Mutations at the interface between a minibinder and an Actinomycetes membrane protein

A threonine offered a polar hydroxyl group in the middle of a mostly hydrophobic, helical site on the target, a membrane protein from Actinomycetes.

Target sequence: MIEATEIGNPLHVTTPPNDPSATTAATTDDGPDPDAITSLTDVVRPDGPRPVAHALASVEELSAVDAPAGQLADLVNGAIPTAVLDVLRGRWLGHPLHPVLVTVPIGAWMAVPVLDLTGQRIAAQRLVAFGIAAALPASITGLAEYTTLDTAQRRVAVVHMAANTVSLGCLARSWWHRHNGFALRGGGWSLAGLAISGVAGALGGHLSYSQSAGVLRER

Starting binder sequence: KKKEEEEEKEYFLLFLLSKINFFFQVSIVKDSGVKNPRVYKILLLVHFFFYYSLFKFFYKERKR

Predicted structure:
């Protein structure tokens, strides 16, 4: 008559309490190690693949522009007294001027499609011209900030300036077509210029934030 | 506290510039003979949404 002995200790003796500390998975998240830093998708992951992030990283590696970018910075520093550069940089306000001034031309160009769609041809043409005129002081303040950038930042800034130059060309061509009576062509060119400005501005702002974040984390 | 002061300067500058920008836009549109009040209403809405989006963008950048 055997009793109950079997109950005592099921030989569930799966001895190995030393489960491998295999919670490896937990290990790779946002630790401060360099691998965590290279994972930009952790910052913007909700949007899926990041071809924009790849393009931005490629621009940051464009060493071919370093010589002309340095020449431009030297030219600006040589042509404009430091006291004037400091005013243009917004030192008297305690805030940079360029990001604020750039909203004037873009805001004006946002109104142009409304005027085109409502048949206000003269108003649209004049607002295109106003935006071009406002872009000049915004560009000048951008050049003043450009002279404070390091080599890697200049690479991004040159691309940003090139894109905005193309955008201004589109807006100038829009004005010329409108002046010569071709309102539809003018509308198309101003939309193209606005789109290029919007994309360049958004990318430029994101790049400045991303570069700044990268610098802070390396410290 | 310093962070709040920087935010206040940015919002104040954007607000001030948005008023000046709209004033010039309306003046140009008025001088061009536009009288339809619906056009001005749409311009105001576009202007508002543009600067509102900028305020939200700058707020998001400041939180990082």
């Amino acid at each position: 008559m055997i009793e109950a002995t079997e109950i005592g200790n099921p030989l569930h003796v799966t001895t190995p309490p030393n489960d491998p500390s295999a919670t490896t998975a937990a290990t790779t998240d946002d630790g401060p190690d360099p691998d965590a830093i290279t994972s930009l998708t952790d910052v913007v992951r909700p949007d899926g693949p990041r071809p924009v992030a790849h393009a931005l990283a490629s621009v940051e590696e464009l060493s071919a522009v370093d010589a002309p970018a340095g020449q431009l910075a030297d030219l600006v520093n040589g042509a404009i007294p430091t006291a004037v550069l400091d005013v243009l940089r917004g030192r008297w306000l305690g805030h940079p001027l360029h990001p604020v001034l750039v909203t004037v031309p873009i805001g004006a160009w946002m109104a142009v499609p409304v005027l085109d769609l409502t048949g206000q041809r003269i108003a649209a043409q004049r607002l295109v011209a106003f935006g071009i005129a406002a872009a000049l002081p915004a560009s000048i303040t951008g050049l003043a900030e450009y002279t404070t950038l390091d080599t890697a930042q200049r690479r991004v800034a040159v691309v940003h300036m090139a894109a905005n130059t193309v955008s201004l060309g589109c807006l100038a061509r829009s004005w010329w077509h409108r002046h010569n009576g071709f309102a539809l062509r003018g509308g198309g060119w101003s939309l193209a210029g606005l789109a290029i400005s919007g994309v360049a501005g958004a990318l430029g702002g994101h790049l400045s934030y991303s570069q700044s974040a990268g610098v802070l984390r390396e410290r | 506290k310093k962070k709040e002061e920087e935010e206040e300067k940015e919002y104040f500058l954007l607000f001030l510039l948005s008023k000046i920008n709209f004033f010039f836009q309306v003046s140009i549109v008025k001088d061009s003979g536009v009288k339809n009040p619906r056009v001005y209403k749409i311009l105001l809405l576009v202007h508002f949404f543009f600067y509102y989006s900028l305020f939200k963008f700058f707020y998001k950048e400041r939180k990082r």

All structures and outcomes here came from computer prediction, and none was measured by experiment.

The first helix of the 64-residue binder ran from target Leu93 and His95, past Val100 and Val104, to Arg126 and Phe130. The second returned along target Val114 and Met110 to that threonine, Thr103. Each trial introduced two mutations into the best binder so far, called the reference.

Trial 1. L17W and E61I were predicted to be tolerated, and the starting design remained the reference. Binder Leu17 had rested on target Val100. Tryptophan also reached Leu101 and Val104, and hydrogen-bonded to Thr103 and the Val100 backbone. Losses elsewhere may have offset these gains: binder Asn21 gave up its hydrogen bond to the target Val104 backbone, and Ile61 lacked the glutamate's contact with target Tyr209.

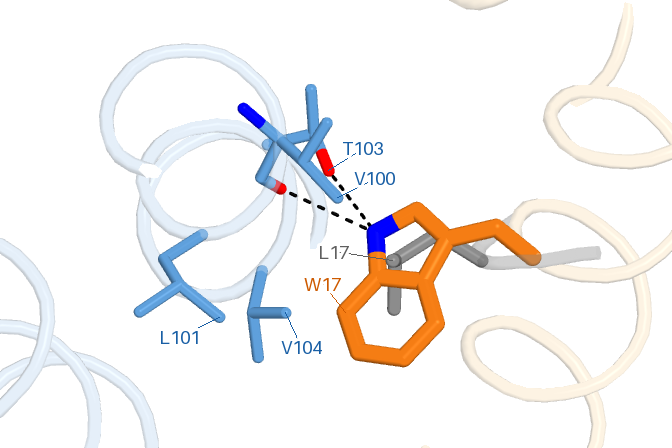
L17W, with the old side chain in gray, the new one in orange, and target Val100, Leu101, Thr103 and Val104 in blue. The close-ups each come from a single predicted structure, whose polar contacts are dashed; the text goes by what most predictions agree on, which may be fewer bonds.

Trial 2. With K9D and S32Y, the design was predicted to bind far worse. Binder Lys9 had only grazed target Leu93, whereas Ser32 had fitted against target Ile122 and Ala123 and hydrogen-bonded to Arg126. The mutant could not be placed reliably on the target, so its contacts could not show whether the reversed charge or the added bulk was responsible.

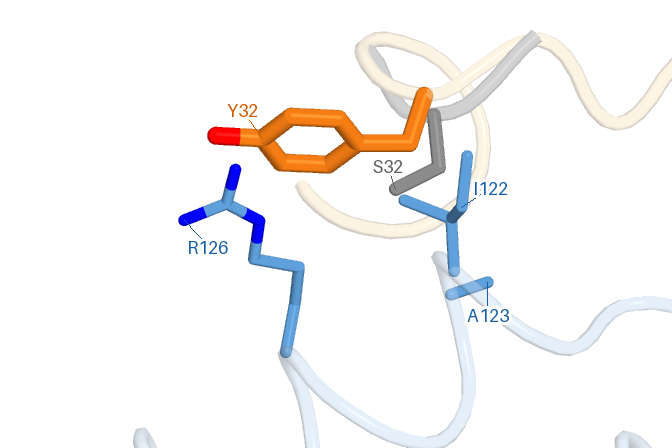
The site of S32Y, with target Ile122, Ala123 and Arg126.

Trial 3. E10L and F50H had a large positive predicted effect, and both entered the reference. Binder Leu10 kept the glutamate's contact with target His95 and added Leu93. On the second helix, His50 lay against target Ile106, Gly107 and Met110 as phenylalanine had, but also hydrogen-bonded to the backbone of Thr103 and Gly107. Binder Lys9 gained a bond to the target Trp92 backbone. Both the added hydrophobic contact and a ring able to hydrogen-bond plausibly helped, although neither was tested alone.

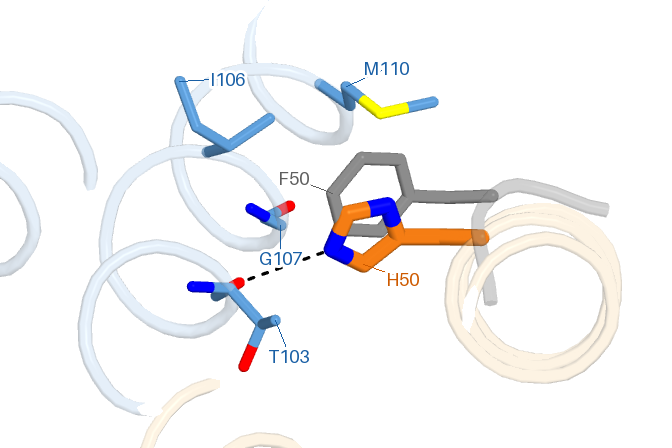
F50H beside target Thr103, Ile106, Gly107 and Met110.

Trial 4. E6R and L17Q were predicted to be strongly damaging. Binder Glu6 had lain against target Gly94, which arginine scarcely reached. Leu17 had covered target Val100 and Val104, and glutamine traded the Val100 packing for hydrogen bonds to its backbone and to Thr103. Binder Lys9 and Asn21 both lost their bonds to the target backbone. A polar amide may have been a poor substitute for leucine between two valines, but the charge reversal could also have contributed.

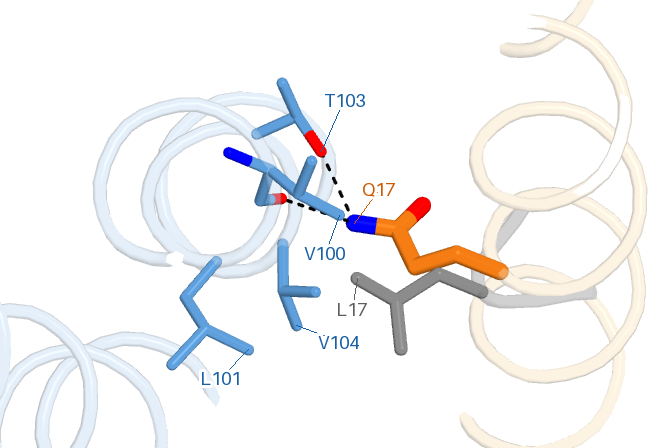
L17Q among target Val100, Leu101, Thr103 and Val104.

Trial 5. The design carrying F12S and L13F was predicted to bind better and became the reference. Binder position 12 made no lasting contact with either side chain. At position 13, phenylalanine retained leucine's contacts with target Leu93 and Val100 and extended to Trp92 and Leu97. Wider coverage of this hydrophobic patch was the likelier explanation, though an indirect effect of the serine remained possible.

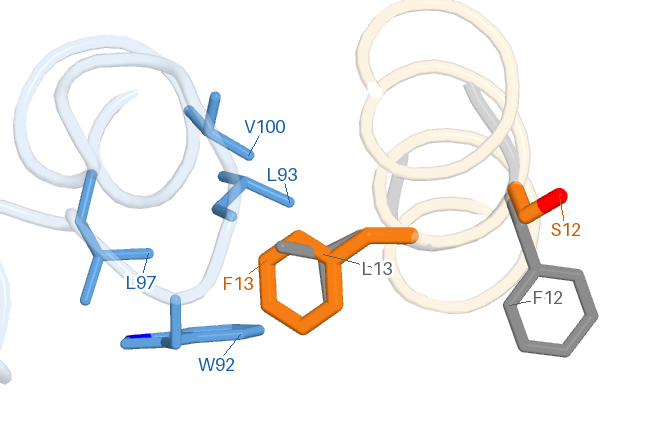
L13F and F12S, with target Trp92, Leu93, Leu97 and Val100.

Trial 6. F13V and L54M were predicted to be advantageous and were carried forward. Binder Val13 kept target Trp92 and Leu93 but no longer reached Leu97 or Val100. On the second helix, Met54 met target Thr103 just as leucine had. Binder Phe49 gained contact with target Met110, while binder Glu61 left target Tyr209. These contacts did not readily explain the improvement, but a large ring at position 13 was evidently dispensable.

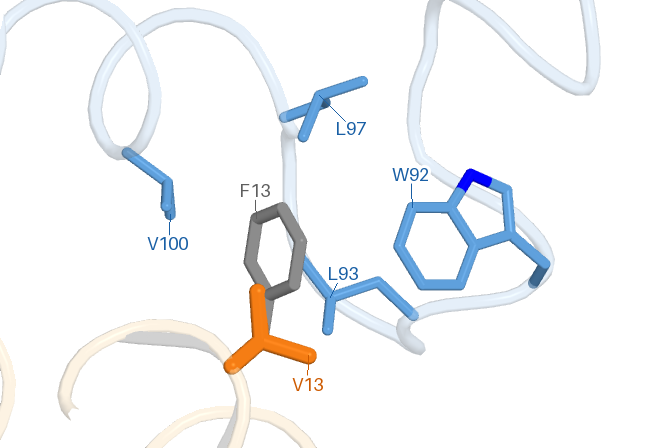
F13V near target Trp92, Leu93, Leu97 and Val100.

Trial 7. For V13F and Q25F, the predicted effect was negative. Binder Phe13 recovered target Leu97 and Val100. Further along the first helix, Gln25 had touched target Ala108 and Leu127, whereas phenylalanine touched only Leu127. Binder Asn21 also lost its bond to the target Val104 backbone. Since Phe13 had been part of an earlier improvement, Q25F was a plausible cause, although giving up valine may have cost something too.

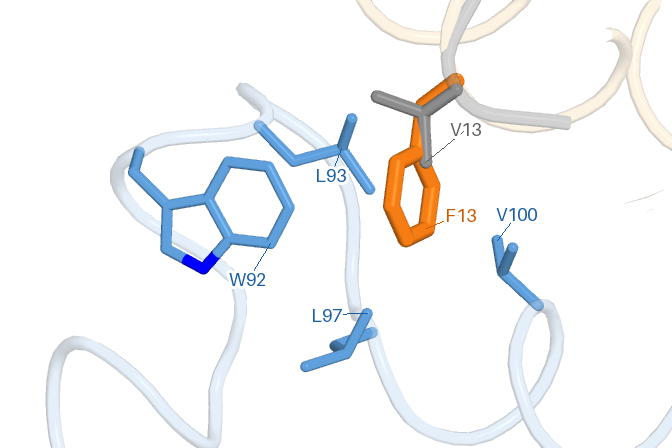
V13F with target Trp92, Leu93, Leu97 and Val100.

Trial 8. V29Y and I42V left predicted binding about the same and were not retained. Binder Tyr29 kept valine's contact with target Leu115 and exchanged Ala123 for Leu127. On the second helix, Val42 sat against target Val114, as isoleucine had. Both positions seemed to accept a change in size while hydrophobic contact persisted.

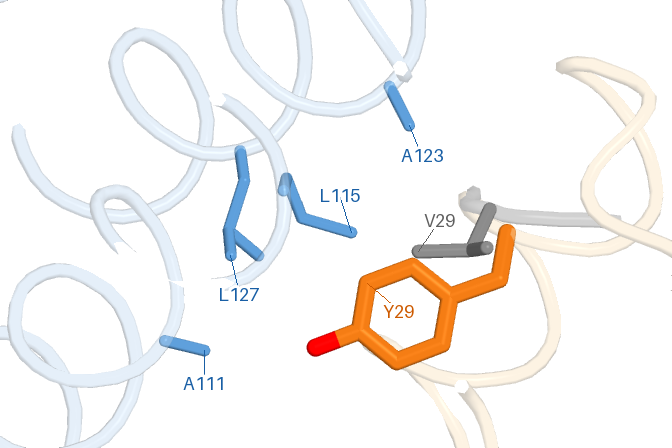
V29Y among target Ala111, Leu115, Ala123 and Leu127.

Trial 9. L17Q and N21Q gave a design predicted to bind far worse. Binder Gln17 again hydrogen-bonded to target Thr103 and the Val100 backbone, but lost leucine's contact with Leu101. Binder Tyr51 lost its own bond to target Thr103. Gln21 preserved asparagine's bond to the target Val104 backbone. As in trial 4, the new bonds may not have repaid the cost of burying a polar group, and the longer side chain at position 21 may have added to the penalty.

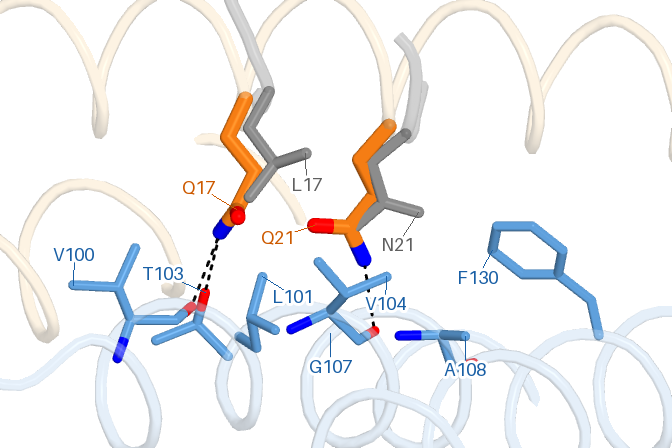
L17Q and N21Q, with target residues including Val100, Leu101, Thr103 and Val104.

Trial 10. The predicted effect of I42M and E61S was neutral, so the reference stood. Binder Met42 kept target Val114 and added Thr118. Near the end of the second helix, Ser61 lost the glutamate's hydrogen bond to target His95. Either that peripheral bond mattered little or the two changes offset each other.

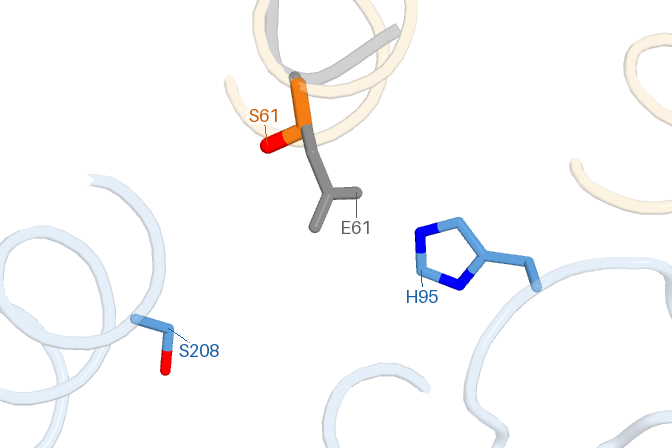
E61S with target His95 and Ser208.

Trial 11. N21Q and E61Q were predicted to be damaging. Binder Gln21, like asparagine, lay against target Val104 and bonded to its backbone. Gln61 only brushed target His95, losing the hydrogen bond. Because that loss had been tolerated in trial 10, the extra methylene at position 21 was the likelier cause, although its contacts revealed no defect.

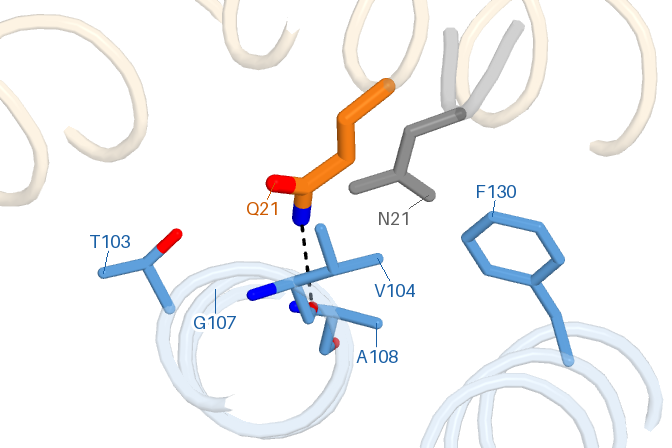
N21Q near target Thr103, Val104, Gly107, Ala108 and Phe130.

Trial 12. Combining N21Q with Q25Y had a large negative predicted effect. Binder Gln21 again kept its bond to target Val104. Tyr25 retained target Ala108 and Leu127, added Phe130, and hydrogen-bonded to the backbone of Gly107 and Ala108. However, binder Leu17, Ile28 and Leu43 lost contact with target Leu101, Leu127 and Ala111, respectively. The two larger side chains may have disturbed the seating of both helices.

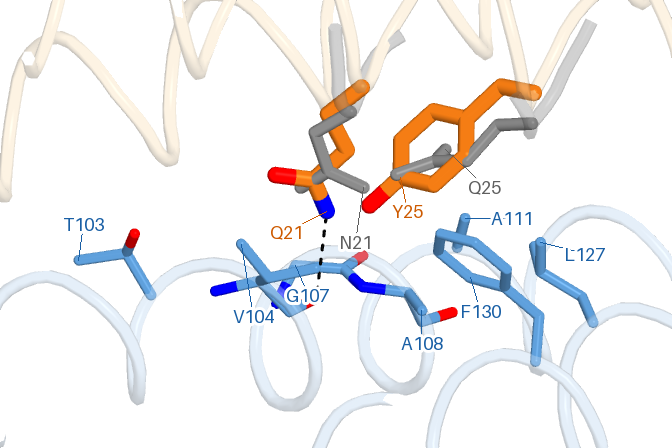
Q25Y and N21Q, with target residues including Val104, Gly107, Ala108, Leu127 and Phe130.

Trial 13. With E6L and S32Y, the binder was predicted to bind far worse. Leu6 touched target Gly94 as glutamate had, and Tyr32 kept all of serine's partners, including the hydrogen bond to target Arg126. Yet the backbone of binder Asp31 lost its bond to that arginine, and binder Phe49 left target Met110. Together with trial 2, this suggested that tyrosine was too bulky for the end of the first helix, though it was never tested alone.

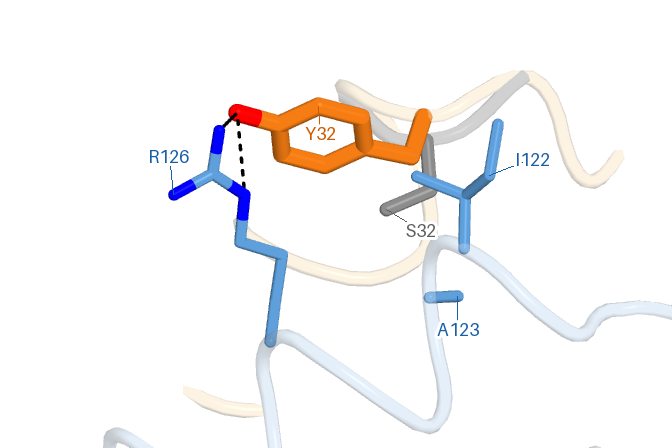
S32Y beside target Ile122, Ala123 and Arg126, with the old binder superimposed on the new pose.

Trial 14. V34L and F49A had a negative predicted effect. In the binder's connecting loop, Leu34 still met target Gln120, but nearby binder Val29 lost target Ala123 and binder Asp31 lost its bond to target Arg126. Ala49 lacked phenylalanine's contact with target Met110. A disturbed turn, reduced hydrophobic coverage or both could have accounted for the result.

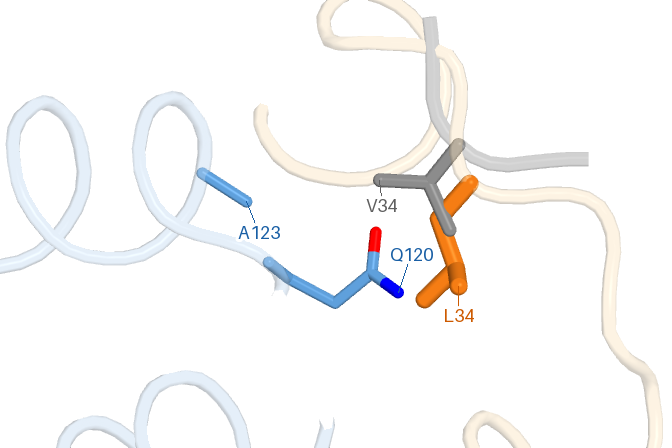
V34L with target Gln120 and Ala123.

Trial 15. S32A and I42M were predicted to be tolerated, with no change of reference. Binder Ala32 fitted against target Ile122, Ala123 and Arg126 without serine's hydrogen bond, and Met42 again added target Thr118 to Val114. Small size therefore appeared to matter more than the hydroxyl at position 32.

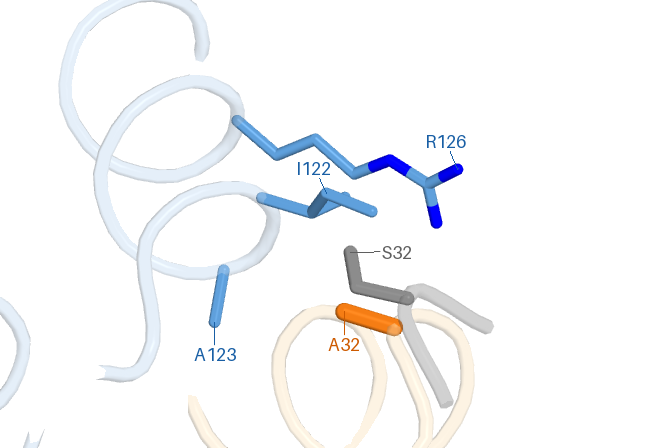
S32A beside target Ile122, Ala123 and Arg126.

Trial 16. E6K and V34Q were predicted to be strongly damaging. Binder Lys6 and Gln34 kept the earlier contacts with target Gly94 and Gln120, respectively. As in trial 14, binder Val29 lost target Ala123 and binder Asp31 lost its bond to target Arg126, suggesting that a longer residue at position 34 unsettled the turn. Binder Leu43 also left target Ala111. A positive charge near target Arg91 may have been a further liability.

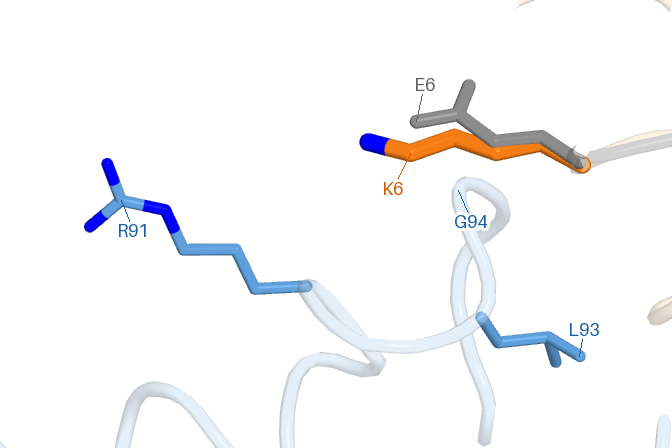
E6K near target Arg91, Leu93 and Gly94.

The best design was the reference established in trial 6. It differed from the start by E10L, F12S, L13V, F50H and L54M, and was predicted to bind far better, with a confidently modelled interface.

Final binder sequence: KKKEEEEEKLYSVLFLLSKINFFFQVSIVKDSGVKNPRVYKILLLVHFFHYYSMFKFFYKERKR

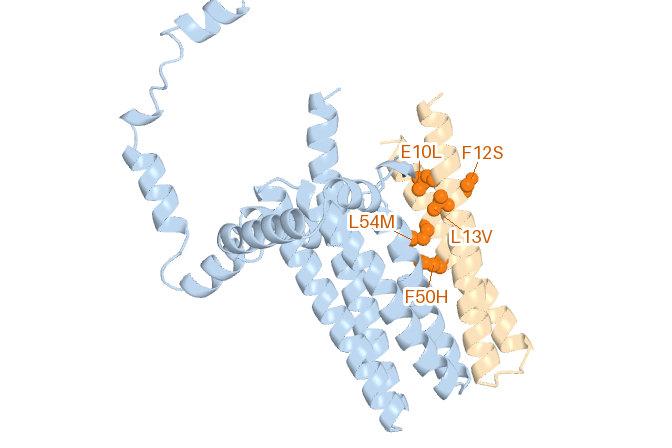
The final complex, with the target in pale blue, the binder in pale orange, and side chains that differ from the start as orange spheres.

Overall, the predictions favored a hydrophobic face with a few well-placed polar groups. Binder Leu10 and Val13 covered the target's Trp92–His95 region, and binder Leu17 covered target Val100, Leu101 and Val104. Binder Phe24, Ile28, Leu43 and Val46, which were never varied, extended this face together with Phe49. The favored polar residues were binder His50 and Asn21, both bonded to the target backbone, while binder Tyr51 bonded to target Thr103. Near the turn, the predictions favored serine or alanine at binder position 32 and valine at 34, whereas positions 29, 42 and 61 were more permissive.

Designs fared worse with glutamine at binder position 17 or 21, an aromatic ring at 25 or 32, a longer side chain at 34, or any tested replacement of Glu6, although each of these came with a second mutation. Extra contacts at one position were generally not favored when they came at the expense of existing packing and backbone hydrogen bonds.